# Reviewing a minibinder against an IPExxxVDY family protein

The target is an IPExxxVDY family protein from Bacteroidota, possibly a single domain of it. Its site is a partly hydrophobic face of β-strands bordered by polar loops and the C-terminal tail.

Target sequence: MKKISFDFKTNLPGLSMVYAIPPSSLKRVRRDYTHENFFLELVNLEQIIEFYFTDDTAQFKQVGENNGYKTELILVAPKDQPVNRNIFRELLAGYWFVLFVDQNNYIRLIGTEENQLRFSLEASTSGRNQVNCSFAGYQDEQALFIENSGINIL

Starting design, a helical binder of 92 residues: SEAEELAERLKEIAKELLKLGYLIASMNAKQVYKNVMKGKRNIEHAKRVLRYAREDYEVAKKVNPEAAELFKEMIEILKRLIEIFEEEERAS

Backbone model:
Amino acid sequence: MKKISFDFKTNLPGLSMVYAIPPSSLKRVRRDYTHENFFLELVNLEQIIEFYFTDDTAQFKQVGENNGYKTELILVAPKDQPVNRNIFRELLAGYWFVLFVDQNNYIRLIGTEENQLRFSLEASTSGRNQVNCSFAGYQDEQALFIENSGINIL
Amino acid sequence: SEAEELAERLKEIAKELLKLGYLIASMNAKQVYKNVMKGKRNIEHAKRVLRYAREDYEVAKKVNPEAAELFKEMIEILKRLIEIFEEEERAS
């Protein structure tokens, strides 16, 4: 008999951290025989973009279809500011992997070597001054779970 | 509070680890910082991050002494934070 497992620990919604990784910064995704999760080998870390957002505003969604996974991550950045315009321009022009941590401390990577994600935004002052951000794409695989050990950069 | 001061130091360690190329370790430290500053006392998570920091320290000793010193300090901070969290739990 095969069972879907669930632990009894706290289950919290949403995301706590989001990073956009350009393809030039992801050297390799590899698996170690001693670990169930994947390891990232990263370079050029200064090119990685860290998002600041309200914890409850970030959502990850992946929909399984016959031949792949429709993948989306959305978040709300606080207020549109001139200091961020160059970063948003870079995000809009590029292709991205996204590394994120959920509120249960699981680390996942979306985007693949074959299909990276595209960034889009909507700036709005209606209701509150904010930038609605989205990473979207289509990939052959589910999001990869990433090992929490800090050895991922060697 | 002592916990908040220790958490602020973890945030600074996370910045330095990122400069040295340890993104995942930086993320682990930053998550503990964020939890403390929100008043969250997740002892189990702090113990997991301590275990990761010890593993990272053993590897870093061999290849990156500067990072090893940061992991060493992170370990001591996490041990003290866990003591504080456990004391608070007993008092409640």

Nothing here was measured: structures and outcomes alike are computed predictions. Each candidate added mutations to the running best binder and was compared with it.

## Helix 2 across the strands

The first candidate, L23I, I24M, Y52W and V63Y, was predicted to bind much more weakly. Binder Leu23 had rested on target Tyr19, Leu42 and Leu99, while Ile24 and Tyr52 met target Asn148. Reshaping these side chains may have spoiled the fit, but the candidate could not be placed reliably.

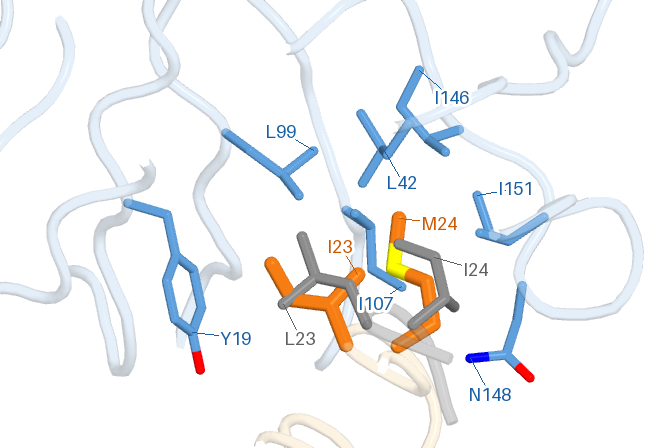
I24M and L23I near target Tyr19, Leu99 and Asn148, with old side chains gray, new ones orange and target residues blue. Only one of the repeated predictions is pictured each time, with dashes for its possible hydrogen bonds; the discussion ignores those that don't recur across predictions.

With I24S, N28Q, Q31S and Y52R, predicted binding was far weaker. Binder Asn28 and Gln31 had hydrogen-bonded to target Asn148 and Ser16, respectively. No dependable complex emerged; the changed reach of these polar groups and the smaller side chain at 24 were plausible causes.

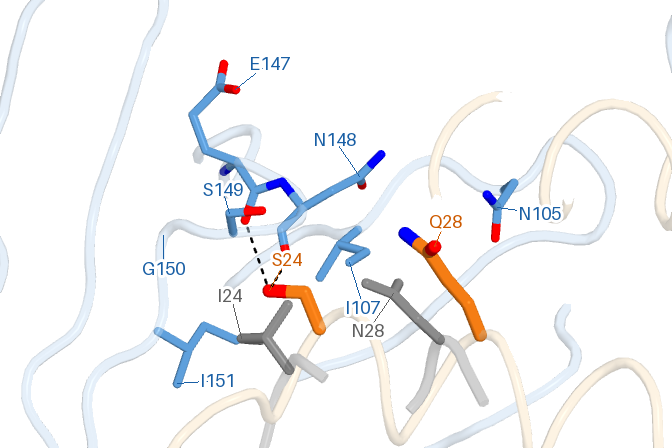
I24S and N28Q beside target Ile107, Asn148 and Ser149.

K30H with K34L was also predicted to bind much more weakly. Binder Lys30 had lain against target Met17 and formed a salt bridge with Glu50, and binder Lys34 had bonded to the target's Ser16 backbone. Histidine is shorter and mostly neutral, and leucine's side chain cannot hydrogen-bond, which may explain the uncertain placement.

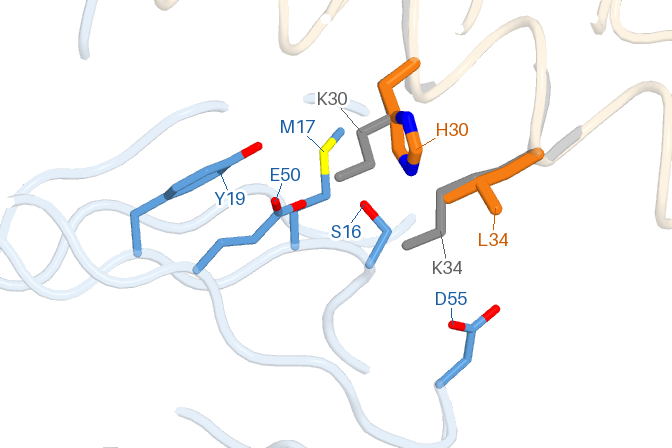
K30H and K34L, overlaid on the earlier pose, with target Ser16, Met17 and Glu50.

The pair I24L and K38R was predicted to bind more weakly. Binder Ile24 had contacted target Asn148, Ser149 and Asn152, and binder Lys38 had paired with target Asp55. Both substitutions were conservative, yet the binding mode became unclear, suggesting that shape mattered as well as chemical class.

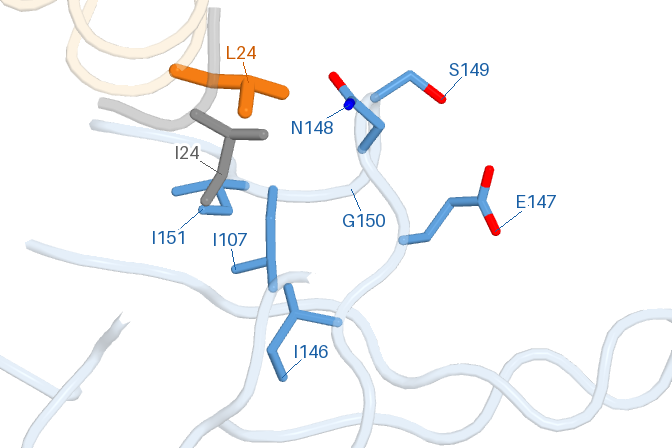
I24L among target Ile107, Asn148 and Ser149.

Combining I24S, K30E, F71Y and E89A gave much weaker predicted binding. Serine offered less packing surface at 24, and glutamate at 30 could have repelled target Glu50, although no trustworthy pose confirmed this. Binder Phe71 and Glu89, in helix 4, had made no lasting target contact.

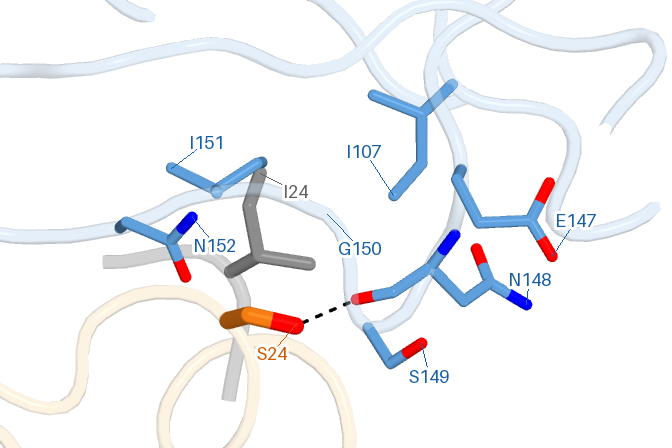
I24S near target Asn148, Ser149 and Asn152.

The candidate carrying Y22R, K30L, K38N and E44S was predicted to bind far more weakly. Binder Tyr22 and Glu44 had only grazed the target. Losing the lysines that paired with target Glu50 and Asp55 seemed a likelier cause, but the modelled complex was too uncertain to tell.

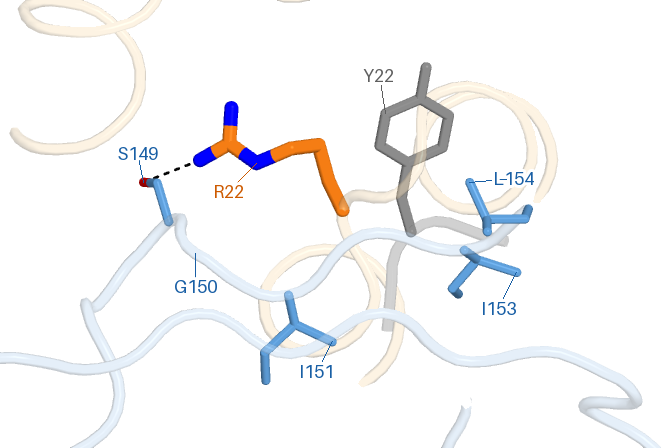
Y22R beside target Gly150, Ile151 and Ile153.

For M27D with K34Y, the prediction was much weaker binding. Binder Met27 had nestled among target Met17, Tyr19, Leu99 and Ile107, where burying a carboxylate would probably be costly. Tyrosine also replaced the lysine bonded to target Ser16, and no clear pose separated the effects.

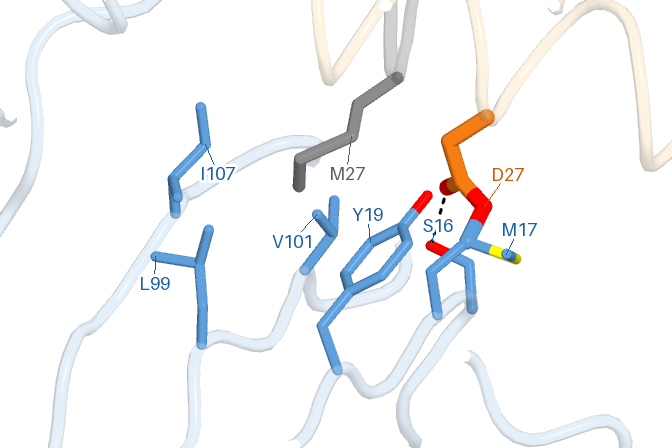
M27D facing target Met17, Tyr19, Leu99 and Ile107.

## The loops flanking helix 2

N42D with K79E was predicted to bind more tightly and became the running best. Binder Asn42 had made no lasting contact, whereas Asp42 hydrogen-bonded to target Asn105; binder position 79 stayed off the interface. Binder Asn35 also gained a bond to target Asn105, and binder Lys38 and Lys40 to target Gln103. These gains apparently outweighed the loss of binder Asn28's bond to the target Asn148 backbone and of binder Val59's packing on target Ile151.

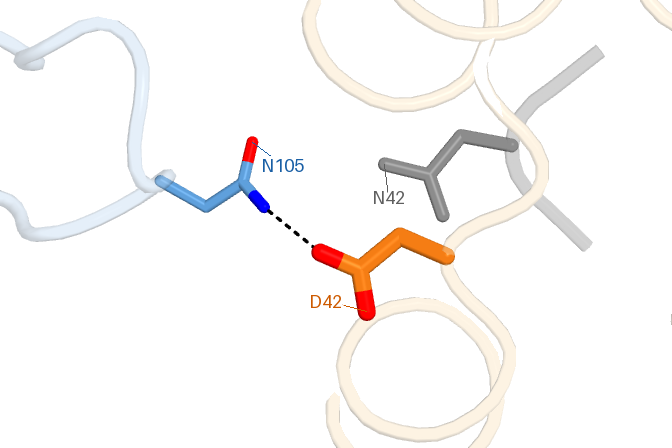
N42D next to target Asn105.

Adding Y22I and V59A gave much tighter predicted binding, and both were carried forward. Binder Tyr22 had by then leaned on target Asn152, while Ile22 packed against target Ile153, a better hydrophobic match. In helix 3, Ala59 brushed target Gly150 and Ile153, where valine no longer had a stable contact. The smaller residue may have made room for the target's tail, though neither mutation was tested alone.

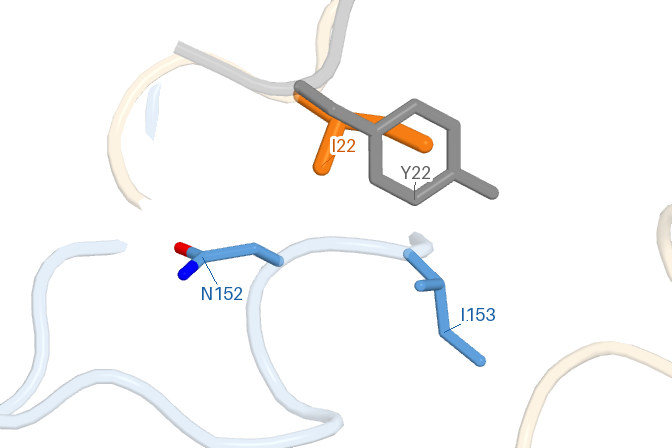
Y22I with target Asn152 and Ile153.

## Polar contacts along helix 2

L18Y, K30R, K34Q and K40R together were predicted to bind much more weakly. Binder Tyr18 gained packing and a backbone hydrogen bond at target Leu45, and binder Arg30 kept the salt bridge to target Glu50 while bonding to Tyr19. However, binder Gln34 lost the bond to target Ser16, Arg40 lost that to target Gln103, and Gln31 slipped off target Val101. Those losses may have outweighed the gains.

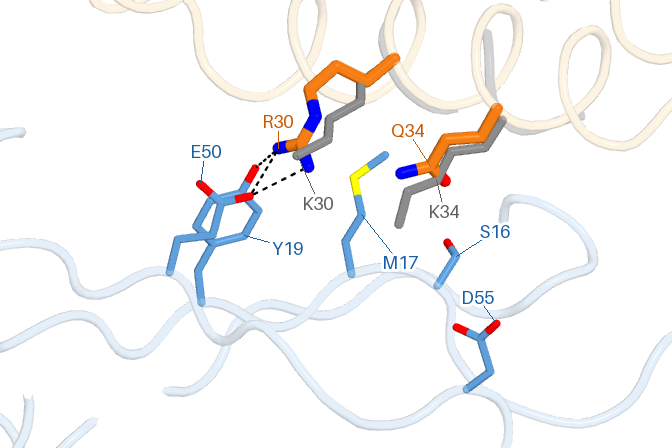
K30R and K34Q near target Ser16, Tyr19 and Glu50.

The set N28H, V32I, K40E and E55D was predicted to bind more tightly and became the running best. Binder Asn28 had been only skimming the target, but His28 packed on target Ile107 and Glu147 and bonded to the latter's backbone, uses that suit a polar ring. Binder Ile24 gained packing on target Leu99 and Ile107, and binder Ala25's backbone bonded to target Ser149. Binder Ile32 stayed clear of the target, while Glu40 and Asp55 touched it lightly. Bonds to target Gln103 and binder Asp42's bond to target Asn105 were lost, so these were apparently dispensable.

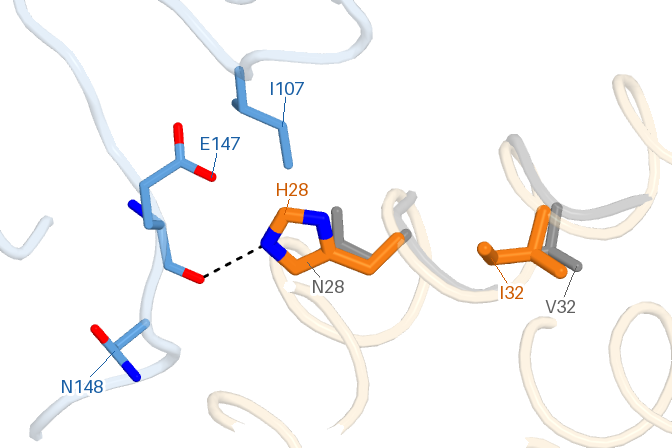
N28H and V32I with target Ile107, Glu147 and Asn148.

G21T with Q31R was predicted to bind far more weakly. Binder Gln31 had bonded to target Ser16 and Asn105 while lying against Met17 and Val101, a space arginine may have overfilled. Threonine could also have strained the binder's glycine-containing loop; the placement was too doubtful to decide.

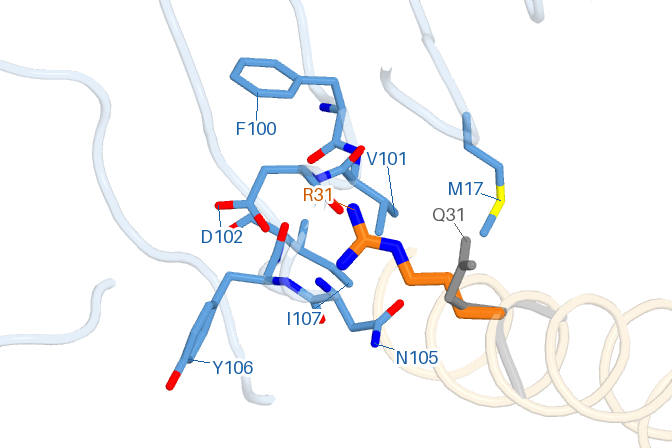
Q31R, overlaid on the earlier pose, with target Met17, Val101 and Asn105.

## Helix 3 and the target's loops

Much weaker binding was predicted for G21Y, H28I, H45Q and R48W. Binder His45 had rested on target Asn105, and binder Arg48 had bonded to the backbone of target Asn104 and Asn105 while packing on Tyr106. Tryptophan probably could not reproduce that network, and isoleucine at 28 lacked histidine's hydrogen-bonding ability. No reliable arrangement was found.

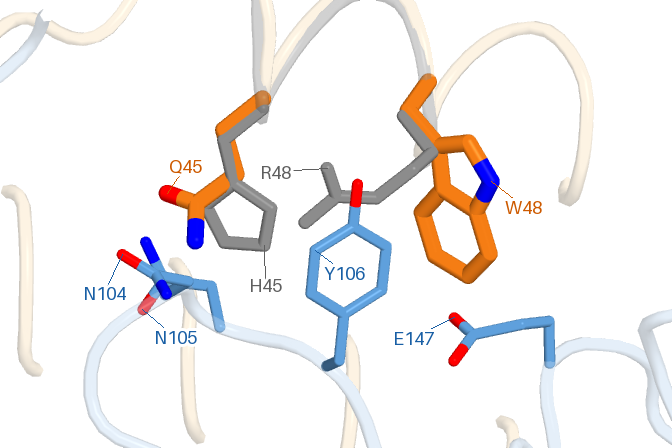
R48W and H45Q, overlaid on the earlier pose, with target Asn104, Asn105 and Tyr106.

The candidate with I22V, I24V, R48E and F71Y was likewise predicted to bind much more weakly. Binder Val22 and Tyr71 preserved the packing on target Ile153. However, the shorter Val24 no longer reached target Leu99 or Ile107, Glu48 lost arginine's contacts, and His28 shifted to target Asn148. The changes at 24 and 48 therefore seemed the likeliest causes.

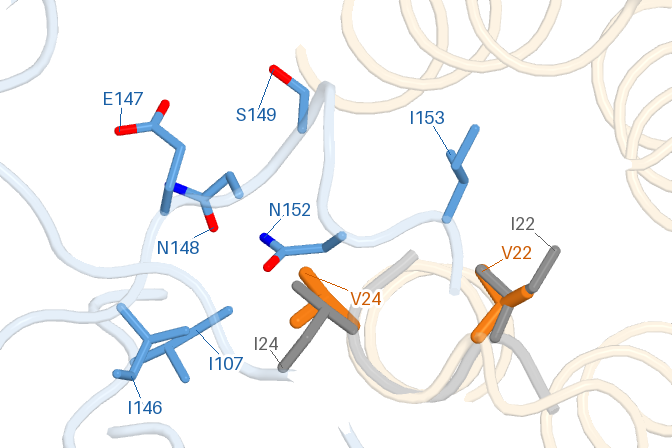
I24V and I22V near target Ile107, Asn148 and Ile153.

G21S, H28Q, K30R and Y52F were together predicted to bind far more weakly. Binder His28 and Tyr52 had both packed against and bonded to target Glu147. Removing the histidine ring and tyrosine hydroxyl may have loosened that hold, but the pose was uncertain, and the changes at 21 and 30 could have contributed.

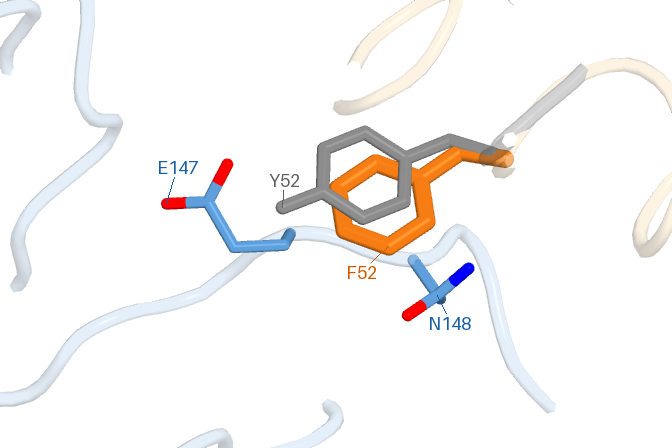
Y52F, overlaid on the earlier pose, beside target Glu147 and Asn148.

I24Y with D42N gave much weaker predicted binding. Binder Ile24 had fitted among target Leu99, Ile107 and Ile146, where tyrosine was probably too bulky. Asparagine removed the charge behind binder Asp42's salt bridge, by then with target Lys9. The candidate had no well-defined placement.

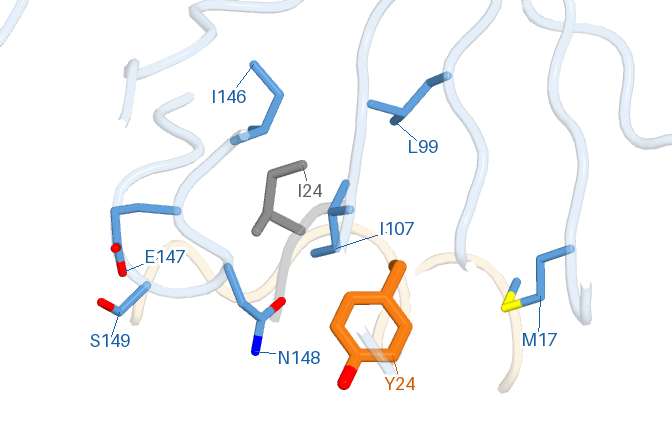
I24Y among target Leu99, Ile107 and Ile146.

E40N, H45G, Y52D and F71L were predicted to bind much more weakly as a group. Binder Asp52 put a negative charge beside target Glu147, where tyrosine had offered a hydrogen bond, a likely penalty. Binder Gly45 and Leu71 gave up most of the packing on target Asn105 and Ile153, respectively. New contact between binder Asn40 and target Leu12 evidently did not compensate.

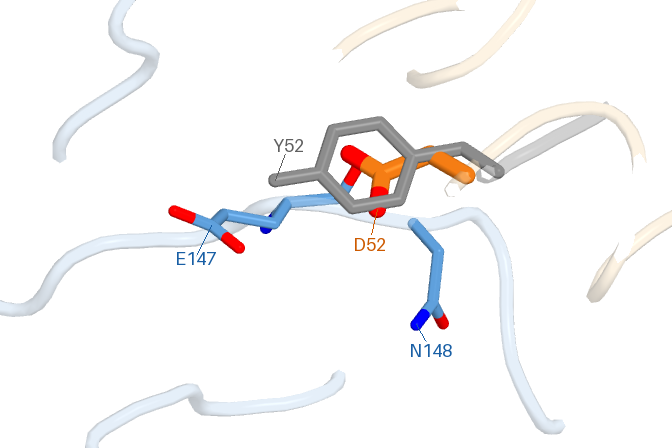
Y52D beside target Glu147 and Asn148.

## The whole interface

The best design carried Y22I, N28H, V32I, K40E, N42D, E55D, V59A and K79E. It was predicted to bind much more tightly than the start, with a confidently modelled interface.

Final sequence: SEAEELAERLKEIAKELLKLGILIASMHAKQIYKNVMKGERDIEHAKRVLRYARDDYEAAKKVNPEAAELFKEMIEILERLIEIFEEEERAS

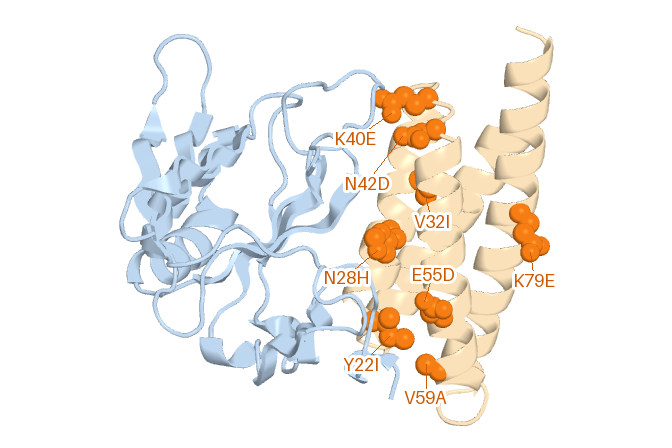
The final complex, with the target pale blue, the binder pale orange and side chains that differ from the start as orange spheres.

Because mutations always came in groups, single-position preferences remain inferences. The predictions favor a hydrophobic center of binder Leu23, Ile24 and Met27 over target Met17, Tyr19, Leu99 and Ile107. They also favor hydrophobic cover for target Ile153 from binder Ile22 and Phe71, with a small residue at 59.

Around that center, they favor hydrogen-bonding rings at binder 28 and 52 for target Glu147, glutamine at 31 and arginine at 48 for target Asn105, and lysine at 34 for target Ser16. Charges are best matched, with binder Lys30 facing target Glu50 and binder Asp42 facing target Lys9. The predictions argue against reshaping binder Ile24, replacing Gly21, or placing acids at binder 27, 30, 48 or 52.